# Tuning a minibinder against prefoldin subunit beta, round by round

The target is prefoldin subunit beta from Candidatus Lokiarchaeota archaeon.

Target sequence: MMRLPPQLKNQYDQLIQTEQRIRQFNSQRNQWELQKATLENAISELEEAKEKNPDVEIYKNAGAILIESPNIDELLEELKEKEELLTMRLKTVKKQIDRVSQQYEQMKQKFQQSVQQMSQGQNFQAPM

Starting binder: MPLPKFFENILRKLLNILERKIRDPNPKVPIIVVDFEAFEDVPEEYKKIFLGIVKIIKKLLRQ

Predicted complex (target, then binder):
């Protein structure tokens, strides 16, 4: 850890905190994107089967176990509802990432300006 | 590193399906639907590996 004057240390700590929030939001987004893509592929495969091969065996996980699913229409309805929920969650988290990323860039610019002022010999220790 | 219980249970079921399809005179590839909602704490890498394994097993069933 670089040793900083107190006012720069506070700005640096805020940058680190904000970066961690961005990483947490990105991790959540990545997980929801994978879940949504998986559901989209399943929905497409099930809709094709409903039309071309209605006797196909369908298996779905129930928690950690895989069970046969006898009702394709009920399963499709369930998956489409979950896909819509994930779409809404992704929209919200993408907006949160944009907002926090914009905040991060503003804080980064302020920190860089403060560092430049220090290297130019300005008095950072004054109660100003 | 041990596989998550989720992977082991599903792979075992898929292997049982494969065994049954070998004996079927007109085999059809089953549809496997995986919803990761219950496994949000599982790292994304493991989920991608699992999906890759499922894809390979489904290709073997089509042969």
């Amino acid at each position: 850890m670089m040793r900083l004057p107190p006012q720069l240390k506070n700005q640096y700590d805020q940058l680190i905190q904000t970066e961690q929030r961005i990483r947490q939001f990105n991790s959540q987004r990545n997980q929801w994107e994978l879940q949504k893509a998986t559901l989209e592929n399943a929905i497409s495969e099930l809709e094709e089967a409903k039309e071309k091969n209605p006797d196909v065996e369908i298996y779905k996980n129930a928690g950690a176990i895989l069970i046969e699913s006898p009702n394709i229409d009920e399963l499709l309805e369930e998956l489409k509802e979950k896909e819509e929920l994930l779409t809404m969650r992704l929209k919200t988290v993408k907006k949160q990432i944009d907002r926090v990323s914009q905040q991060y860039e503003q804080m980064k610019q302020k920190f860089q300006q403060s560092v430049q002022q220090m290297s130019q010999g300005q008095n950072f220790q004054a109660p100003m | 590193m041990p596989l998550p219980k989720f992977f082991e249970n599903i792979l075992r079921k898929l292997l049982n399906i494969l065994e049954r399809k070998i004996r079927d005179p007109n085999p059809k590839v089953p549809i496997i639907v995986v919803d990761f909602e219950a496994f949000e704490d599982v790292p994304e890498e493991y989920k991608k590996i699992f999906l890759g394994i499922v894809k390979i097993i489904k290709k073997l069933l089509r042969q």

Every structure and outcome below is computed, not measured, so experiments could disagree.

## 1. Ala38Ile/Glu40Met

Problem: Two mutations land in the binder's loop after its first strand. Ala38Ile adds bulk, and Glu40Met trades a charge for a greasy chain. Does the loop gain from being more hydrophobic?

Solution: The double mutant is predicted to destabilize the complex strongly, so the starting design remains the incumbent, the best design so far. There, Ala38 only grazes the target's Gly63, while the backbone of Glu40 hydrogen-bonds to the target's Gln31. The model cannot place the variant reliably, so its new contacts are unknown. Extra bulk and a lost charge may both hurt, but the pair cannot be separated.

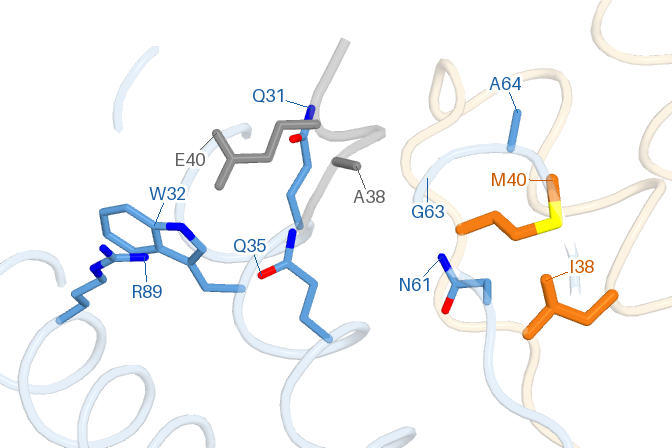
Ala38Ile/Glu40Met laid onto the earlier design's pose, near target Gln31, Gln35 and Gly63; old side chains are gray, new ones orange and target residues blue. Only one of the repeated predictions is pictured each time, with dashes for its possible hydrogen bonds; the discussion ignores those that don't recur across predictions.

## 2. Asp35Asn

Problem: Asp35 sits just after the binder's strand. Asparagine has nearly the same shape but no charge. Is the shape enough?

Solution: Asp35Asn is less likely to bind, by the model, and the incumbent stays. Asp35 makes a salt bridge with the target's Lys82, and its backbone hydrogen-bonds to the target's Asn61. Asn35 keeps the backbone bond but loses the salt bridge. The missing negative charge opposite a lysine is the likely cause.

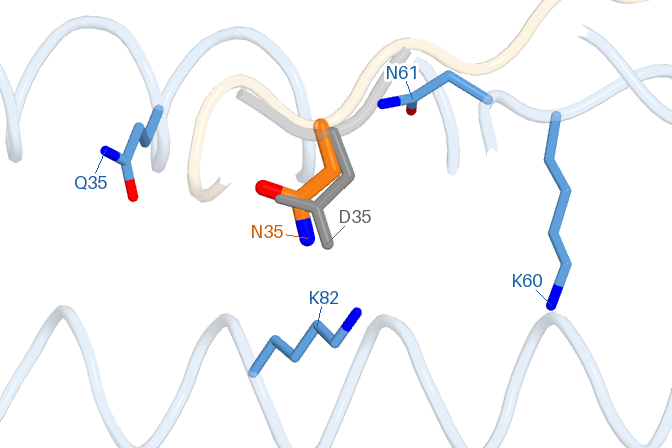
Asp35Asn, with target Asn61 and Lys82 among the residues drawn.

## 3. Ile10Pro

Problem: Ile10 lies in the binder's first helix. What happens when proline takes its place?

Solution: Predicted affinity falls, and the mutation is dropped. Ile10 packs against the target's Leu66, whereas Pro10 rests on the target's smaller Ala64. Proline is smaller than isoleucine and sits poorly inside a helix, so either trait could explain the loss.

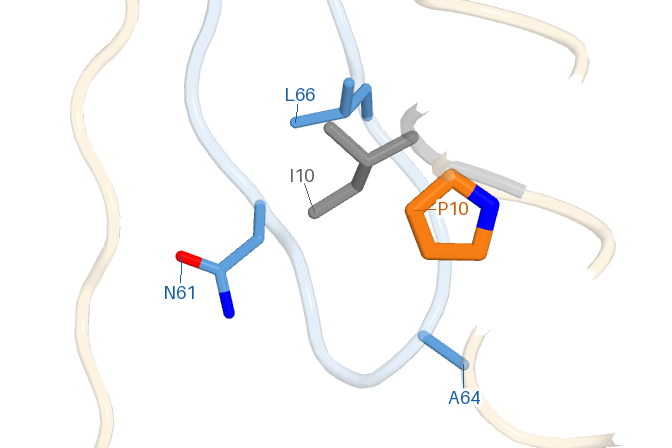
Ile10Pro beside target Asn61, Ala64 and Leu66.

## 4. Ile32Phe/Val33Gln

Problem: Both mutations fall in the binder's strand. Ile32Phe brings in a large aromatic ring, and Val33Gln a polar side chain. Can the strand take them?

Solution: This pair is expected to be a much weaker binder, and the incumbent is kept. In it, Ile32 packs on the target's Tyr59 and Leu66. Val33 packs on Ala42, Lys60 and Leu79 of the target, and its backbone pairs with Tyr59 and Asn61. No dependable pose emerges for the variant. A polar glutamine probably suits Val33's largely greasy surroundings badly, though Phe32 may share the blame.

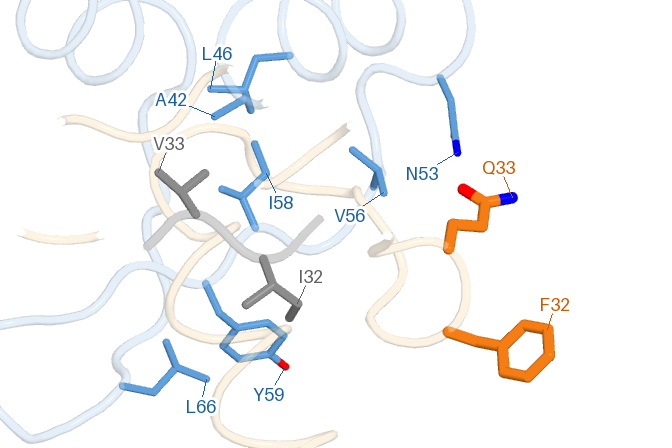
Ile32Phe/Val33Gln laid onto the earlier design's pose, near target Ala42, Leu46, Tyr59 and Leu66.

## 5. Phe36Leu

Problem: Phe36 is in the loop following the strand. Would a smaller, non-aromatic side chain serve better there?

Solution: Phe36Leu is predicted to stabilize the complex, and it becomes the new incumbent. Phe36 makes only glancing contact with the target's Gln35 and Thr38, while Leu36 packs on the target's Leu34. The gain comes even though Ile10 gives up its contact with Leu66. A compact greasy side chain meeting another is a reasonable explanation.

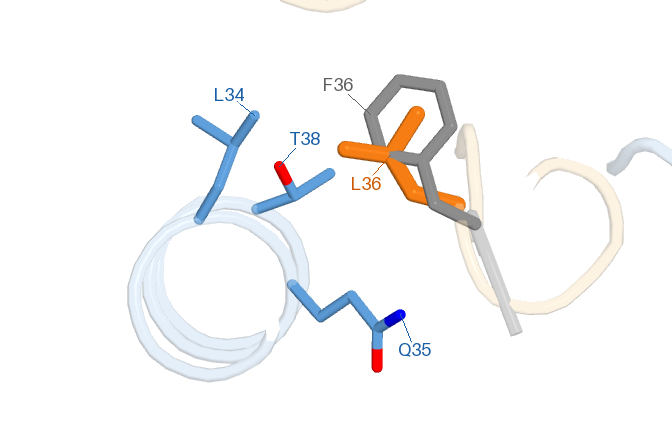
Phe36Leu, with target Leu34, Gln35 and Thr38.

## 6. Ile10Val

Problem: Position 10, in the first helix, comes up again. Valine is shaped much like isoleucine but is slightly smaller. Does that small difference matter?

Solution: The mutation is predicted to diminish binding, so the incumbent carries on. Ile10 now packs on the target's Ala64, and Val10 touches both Ala64 and Ile65, so the local contacts do not account for the loss. Changes appear elsewhere: Glu37 swaps its salt bridge with the target's Lys82 for one with Arg89, and Ile32 no longer packs on Tyr59.

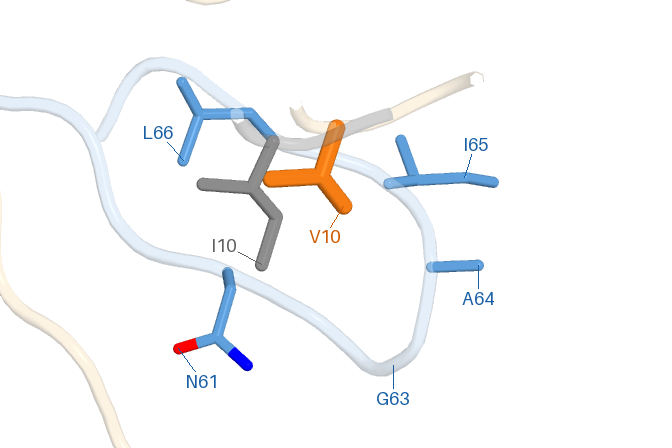
Ile10Val, with target Ala64, Ile65 and Leu66 among the residues drawn.

## 7. Val34Ile

Problem: Val34 sits where the strand runs into the loop. Isoleucine keeps the same character and adds a little length. Is there any use for it?

Solution: By the model, Val34Ile is far more likely to bind, and it joins Phe36Leu in the new incumbent. Val34 brushes the target's Thr38 and Asn61, and Ile34 lightly reaches Leu66 as well. Glu40 gains a hydrogen bond to the target's Gln35, but Arg20 loses one to Tyr59, and Glu44 and Lys47 lose packing. Slightly more greasy surface may help, but these contacts do not explain so large a gain.

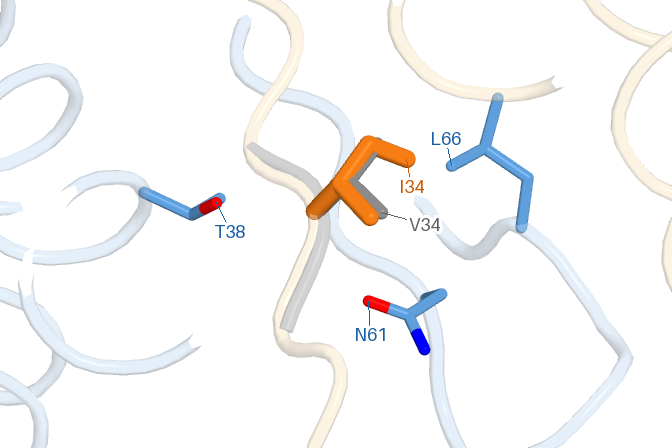
Val34Ile beside target Thr38, Asn61 and Leu66.

## 8. Arg20Tyr

Problem: Arg20 is toward the end of the first helix. Tyrosine offers an aromatic ring in place of a positive charge. Is that a fair trade?

Solution: Predicted affinity drops sharply, and the incumbent holds its place. Arg20 only skims the target's Tyr59 in this incumbent, though in the starting design it also forms a salt bridge with the target's Glu57. Tyr20 has no trustworthy pose to compare. Losing a positive charge near that glutamate is a plausible cause.

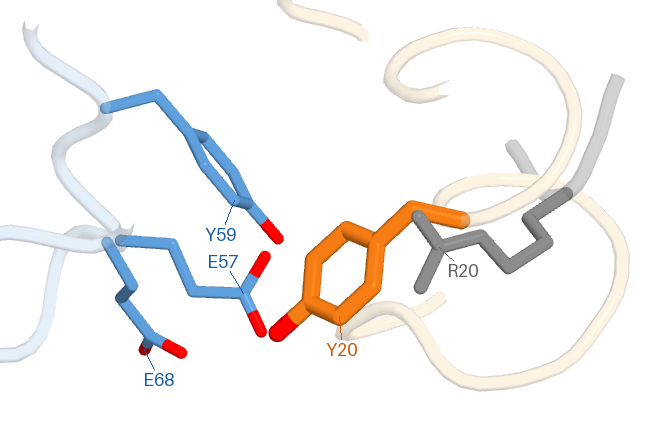
Arg20Tyr laid onto the earlier design's pose, near target Glu57, Tyr59 and Glu68.

## 9. Ile31Leu

Problem: Ile31 is in the binder's strand. Leucine has the same size and greasiness, but branches at a different point. Are the two interchangeable here?

Solution: Ile31Leu is expected to be a much weaker binder, and it is not carried forward. Ile31 packs on the target's Glu45, Leu46 and Val56, while its backbone pairs with Glu57 and Tyr59. In the variant the whole pose shifts: Leu31 merely grazes Tyr59, and neighboring Pro30 and Val33 lose packing too. Since size and polarity match, the side chain's shape is the likeliest culprit.

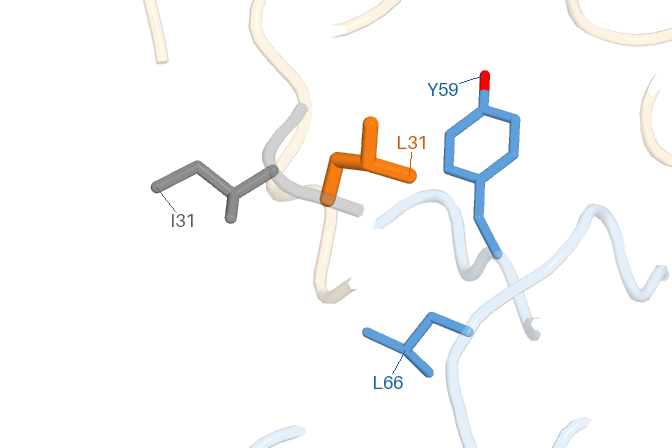
Ile31Leu, with the old binder laid onto the new pose, near target Tyr59 and Leu66.

## 10. Glu40Tyr

Problem: Glu40, in the loop, is exchanged for tyrosine, which is larger, aromatic and uncharged. Can the site accommodate it?

Solution: The mutation is predicted to destabilize the complex badly, leaving the incumbent unchanged. Glu40 packs on the target's Gln31, bonds to it through its backbone, and hydrogen-bonds to Gln35. For Tyr40 the model commits to no clear arrangement. The added bulk may be too much for this polar spot.

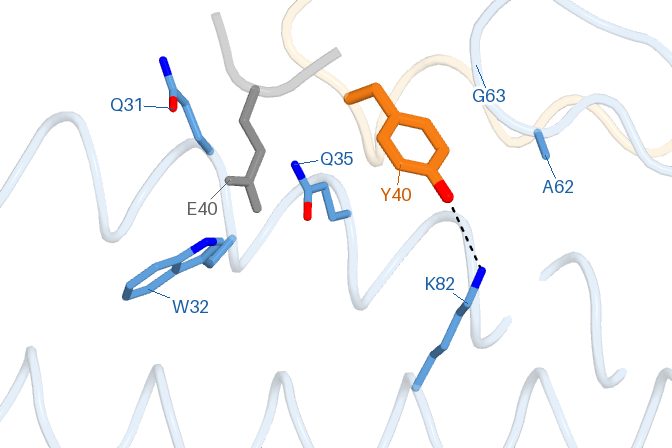
Glu40Tyr, with target Gln31, Trp32 and Gln35 among the residues drawn.

## 11. Ile10Val

Problem: The same helix mutation returns, now in a binder that also carries Ile34. Does the new background change the answer?

Solution: Predicted binding is essentially unchanged, and the incumbent stays. Ile10 packs on the target's Ala64, while Val10 keeps no lasting contact. Phe6 picks up Asn61, Ile65 and Leu66, as Lys13 and Leu14 let go of Leu66 and Ile17 leaves Tyr59. These gains and losses may roughly cancel.

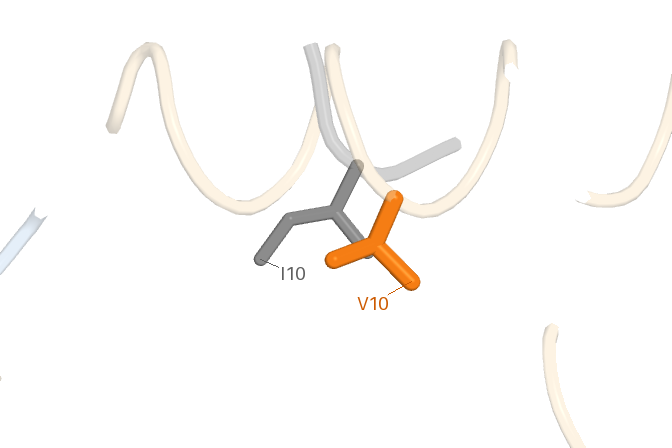
Ile10Val, with the old binder laid onto the new pose; no target residue is close enough to be drawn.

## 12. Pro27Leu/Lys28Pro

Problem: Both mutations sit in the loop between the first helix and the strand. Together they move the proline one place along and remove a lysine. Does this connector matter?

Solution: The double mutant is predicted to boost binding, and it becomes the new incumbent. Pro27 has no lasting target contact and Lys28 only brushes Asp55; their replacements touch nothing steadily. Arg20 regains its hydrogen bond to the target's Tyr59. The direct contacts do not explain the gain, and neither mutation can claim it alone.

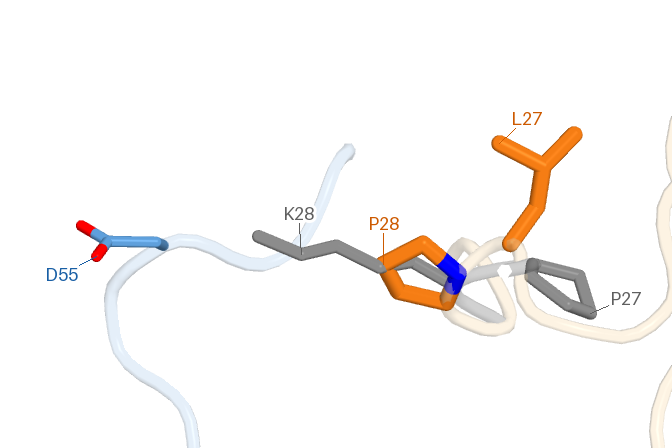
Pro27Leu/Lys28Pro, with target Asp55.

## 13. Glu37Leu

Problem: Glu37 lies in the loop after the strand. Would a greasy leucine do more than a negative charge?

Solution: Glu37Leu is less likely to bind, by the model, so Glu37 is retained. Glu37 forms a salt bridge with the target's Lys82. Leu37 packs on Gln35, Lys82 and Leu86 instead, while Glu40 trades its contacts with Gln31 and Gln35 for a salt bridge with Arg89. The new packing apparently fails to repay the lost charge pairing.

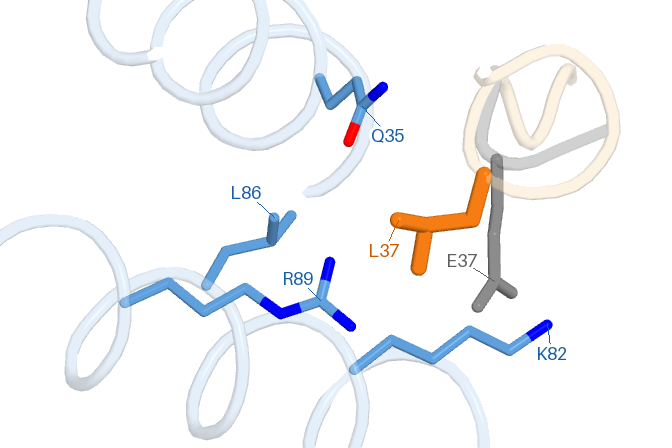
Glu37Leu, with target Gln35, Lys82, Leu86 and Arg89.

## 14. Ile17Ala

Problem: Ile17 is in the middle of the first helix. How much depends on its side chain, if alanine removes most of it?

Solution: A great deal, it seems: predicted affinity falls steeply, and the incumbent survives. Ile17 packs on the target's Tyr59, and the alanine variant yields no pose worth reading. Alanine is probably too small to cover that tyrosine.

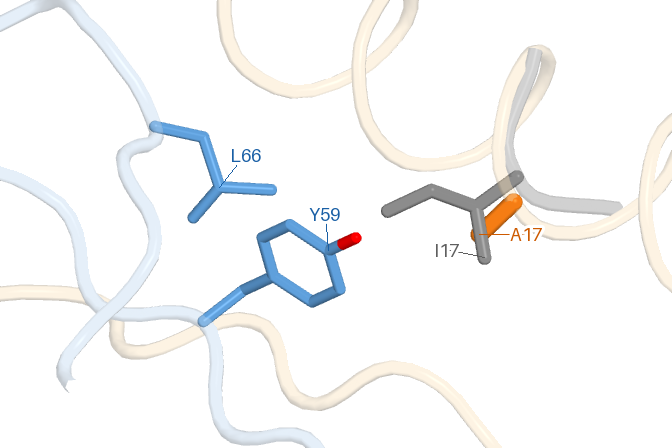
Ile17Ala laid onto the earlier design's pose, near target Tyr59 and Leu66.

## 15. Ala38Pro

Problem: Ala38 is changed again, this time alone and to proline. Does the loop accept it?

Solution: The model sees no real difference, and the incumbent is kept. Ala38 and Pro38 both pack on the target's Gly63, which fits the flat result. Ile10 does lose Leu66, and Arg62 its salt bridge with Glu45, at no visible overall cost.

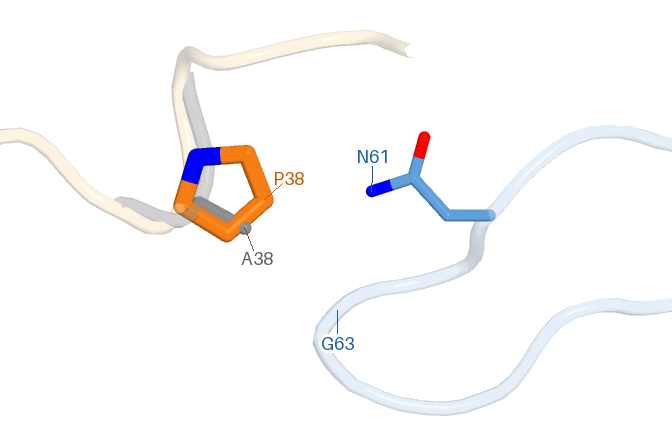
Ala38Pro beside target Asn61 and Gly63.

## 16. Leu51His/Arg62His

Problem: Two histidines enter the binder's second helix, one replacing a greasy leucine and the other a charged arginine. Can histidine fill both roles?

Solution: The pair is predicted to diminish binding severely, and it is rejected. Leu51 packs on the target's Leu34, but His51 moves to Thr38. Arg62 makes a salt bridge with the target's Glu45, which His62 barely reaches. Arg20 and Glu40 also lose hydrogen bonds. A greasy contact and a charge pairing both vanish, and their shares cannot be told apart.

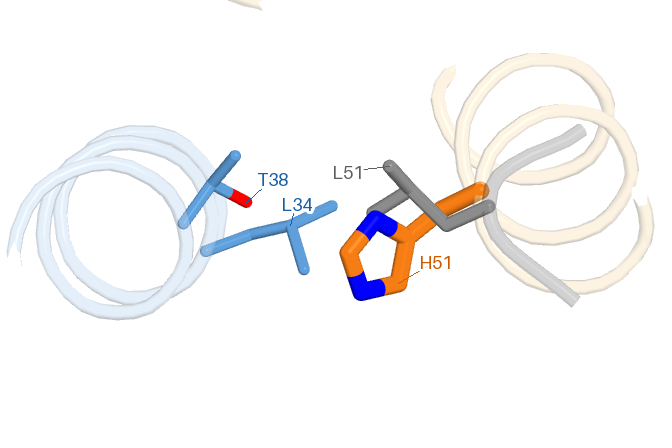
The Leu51His mutation, with target Leu34 and Thr38.

## 17. Glu44Leu

Problem: Glu44 is near the start of the second helix. Does swapping its charge for a greasy side chain tighten the fit?

Solution: Predicted binding stays level, and the incumbent remains. Glu44 lightly touches the target's Asn30, Gln31 and Leu34, and Leu44 packs on all three more firmly. Lys47 gains a hydrogen bond to Gln31, but Glu40 stops packing there. With two polar neighbors out of three, leucine may have little to win.

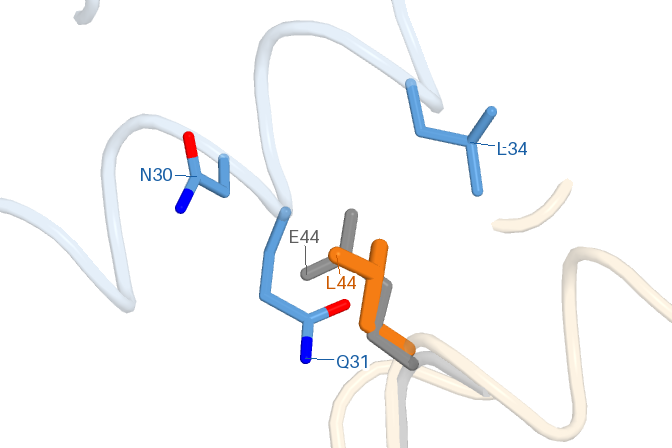
Glu44Leu, with target Asn30, Gln31 and Leu34.

## 18. Ile17Met/Glu40His

Problem: One mutation is in the first helix, the other in the loop. Methionine is greasy and flexible, and histidine is polar. Can these two positions change together?

Solution: The double mutant is rated about equal to the incumbent, which therefore stays. Met17 still packs on the target's Tyr59, as Ile17 does. His40 gives up the hydrogen bond to Gln35, but its backbone bonds to Gln31. Elsewhere, Ile10 loses Leu66 while Ile32 gains it. Keeping a sizeable greasy side chain at 17 may help the pair hold level.

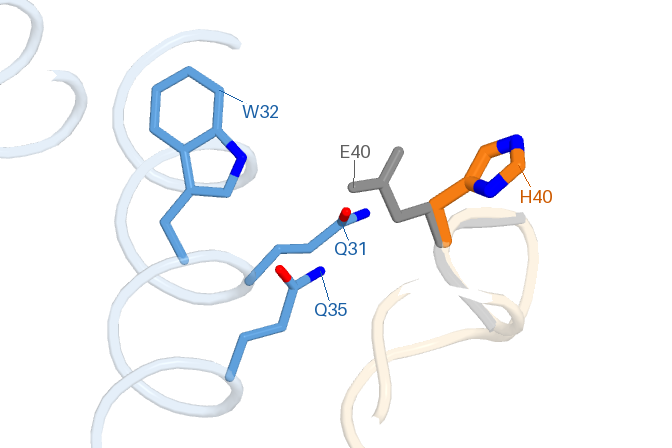
The Glu40His mutation, with target Gln31, Trp32 and Gln35.

## The final design

The overall best is the incumbent from round 12. It carries Pro27Leu, Lys28Pro, Val34Ile and Phe36Leu, and is predicted to bind far better than the starting design.

Final binder: MPLPKFFENILRKLLNILERKIRDPNLPVPIIVIDLEAFEDVPEEYKKIFLGIVKIIKKLLRQ

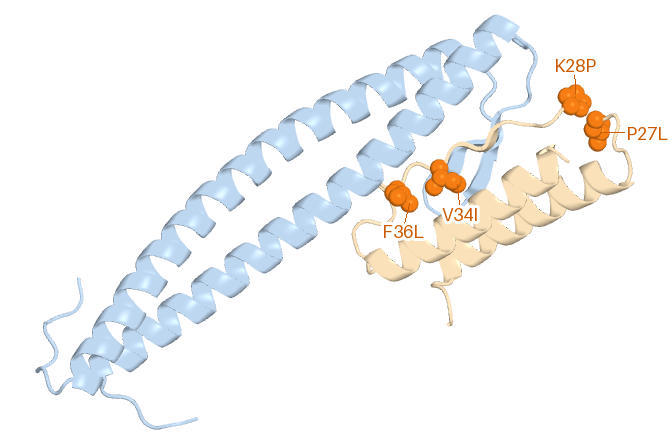
The whole final complex, with the target pale blue, the binder pale orange and the side chains that differ from the start as orange spheres.

## What this target wants from a binder

The predictions favor a greasy strand lying along the target's Glu57, Tyr59 and Asn61. Position 31 wants isoleucine, and even leucine fails there. Ile32 and Val33 are best left greasy, though they were only tested together. Isoleucine at 34 and leucine at 36 are the favored refinements.

Beside the strand, negative charges at 35 and 37 suit the target's Lys82; removing either one costs predicted affinity. On the first helix, Arg20 belongs near the target's Glu57 and Tyr59, and position 17 needs a greasy side chain larger than alanine to cover Tyr59. Position 10 should avoid proline, while valine there ranges from harmful to neutral depending on the background.

Position 40 is best kept polar: tyrosine fails alone and methionine fails alongside Ala38Ile, but histidine passes alongside Ile17Met. Proline is tolerated at 38, and leucine at 44. On the second helix, keeping Leu51 against Leu34 and Arg62 near Glu45 is the cautious choice, since their replacements were tested only as a pair. Finally, the loop at 27 and 28 can improve the prediction without touching the target steadily, a reminder that contacts do not tell the whole story.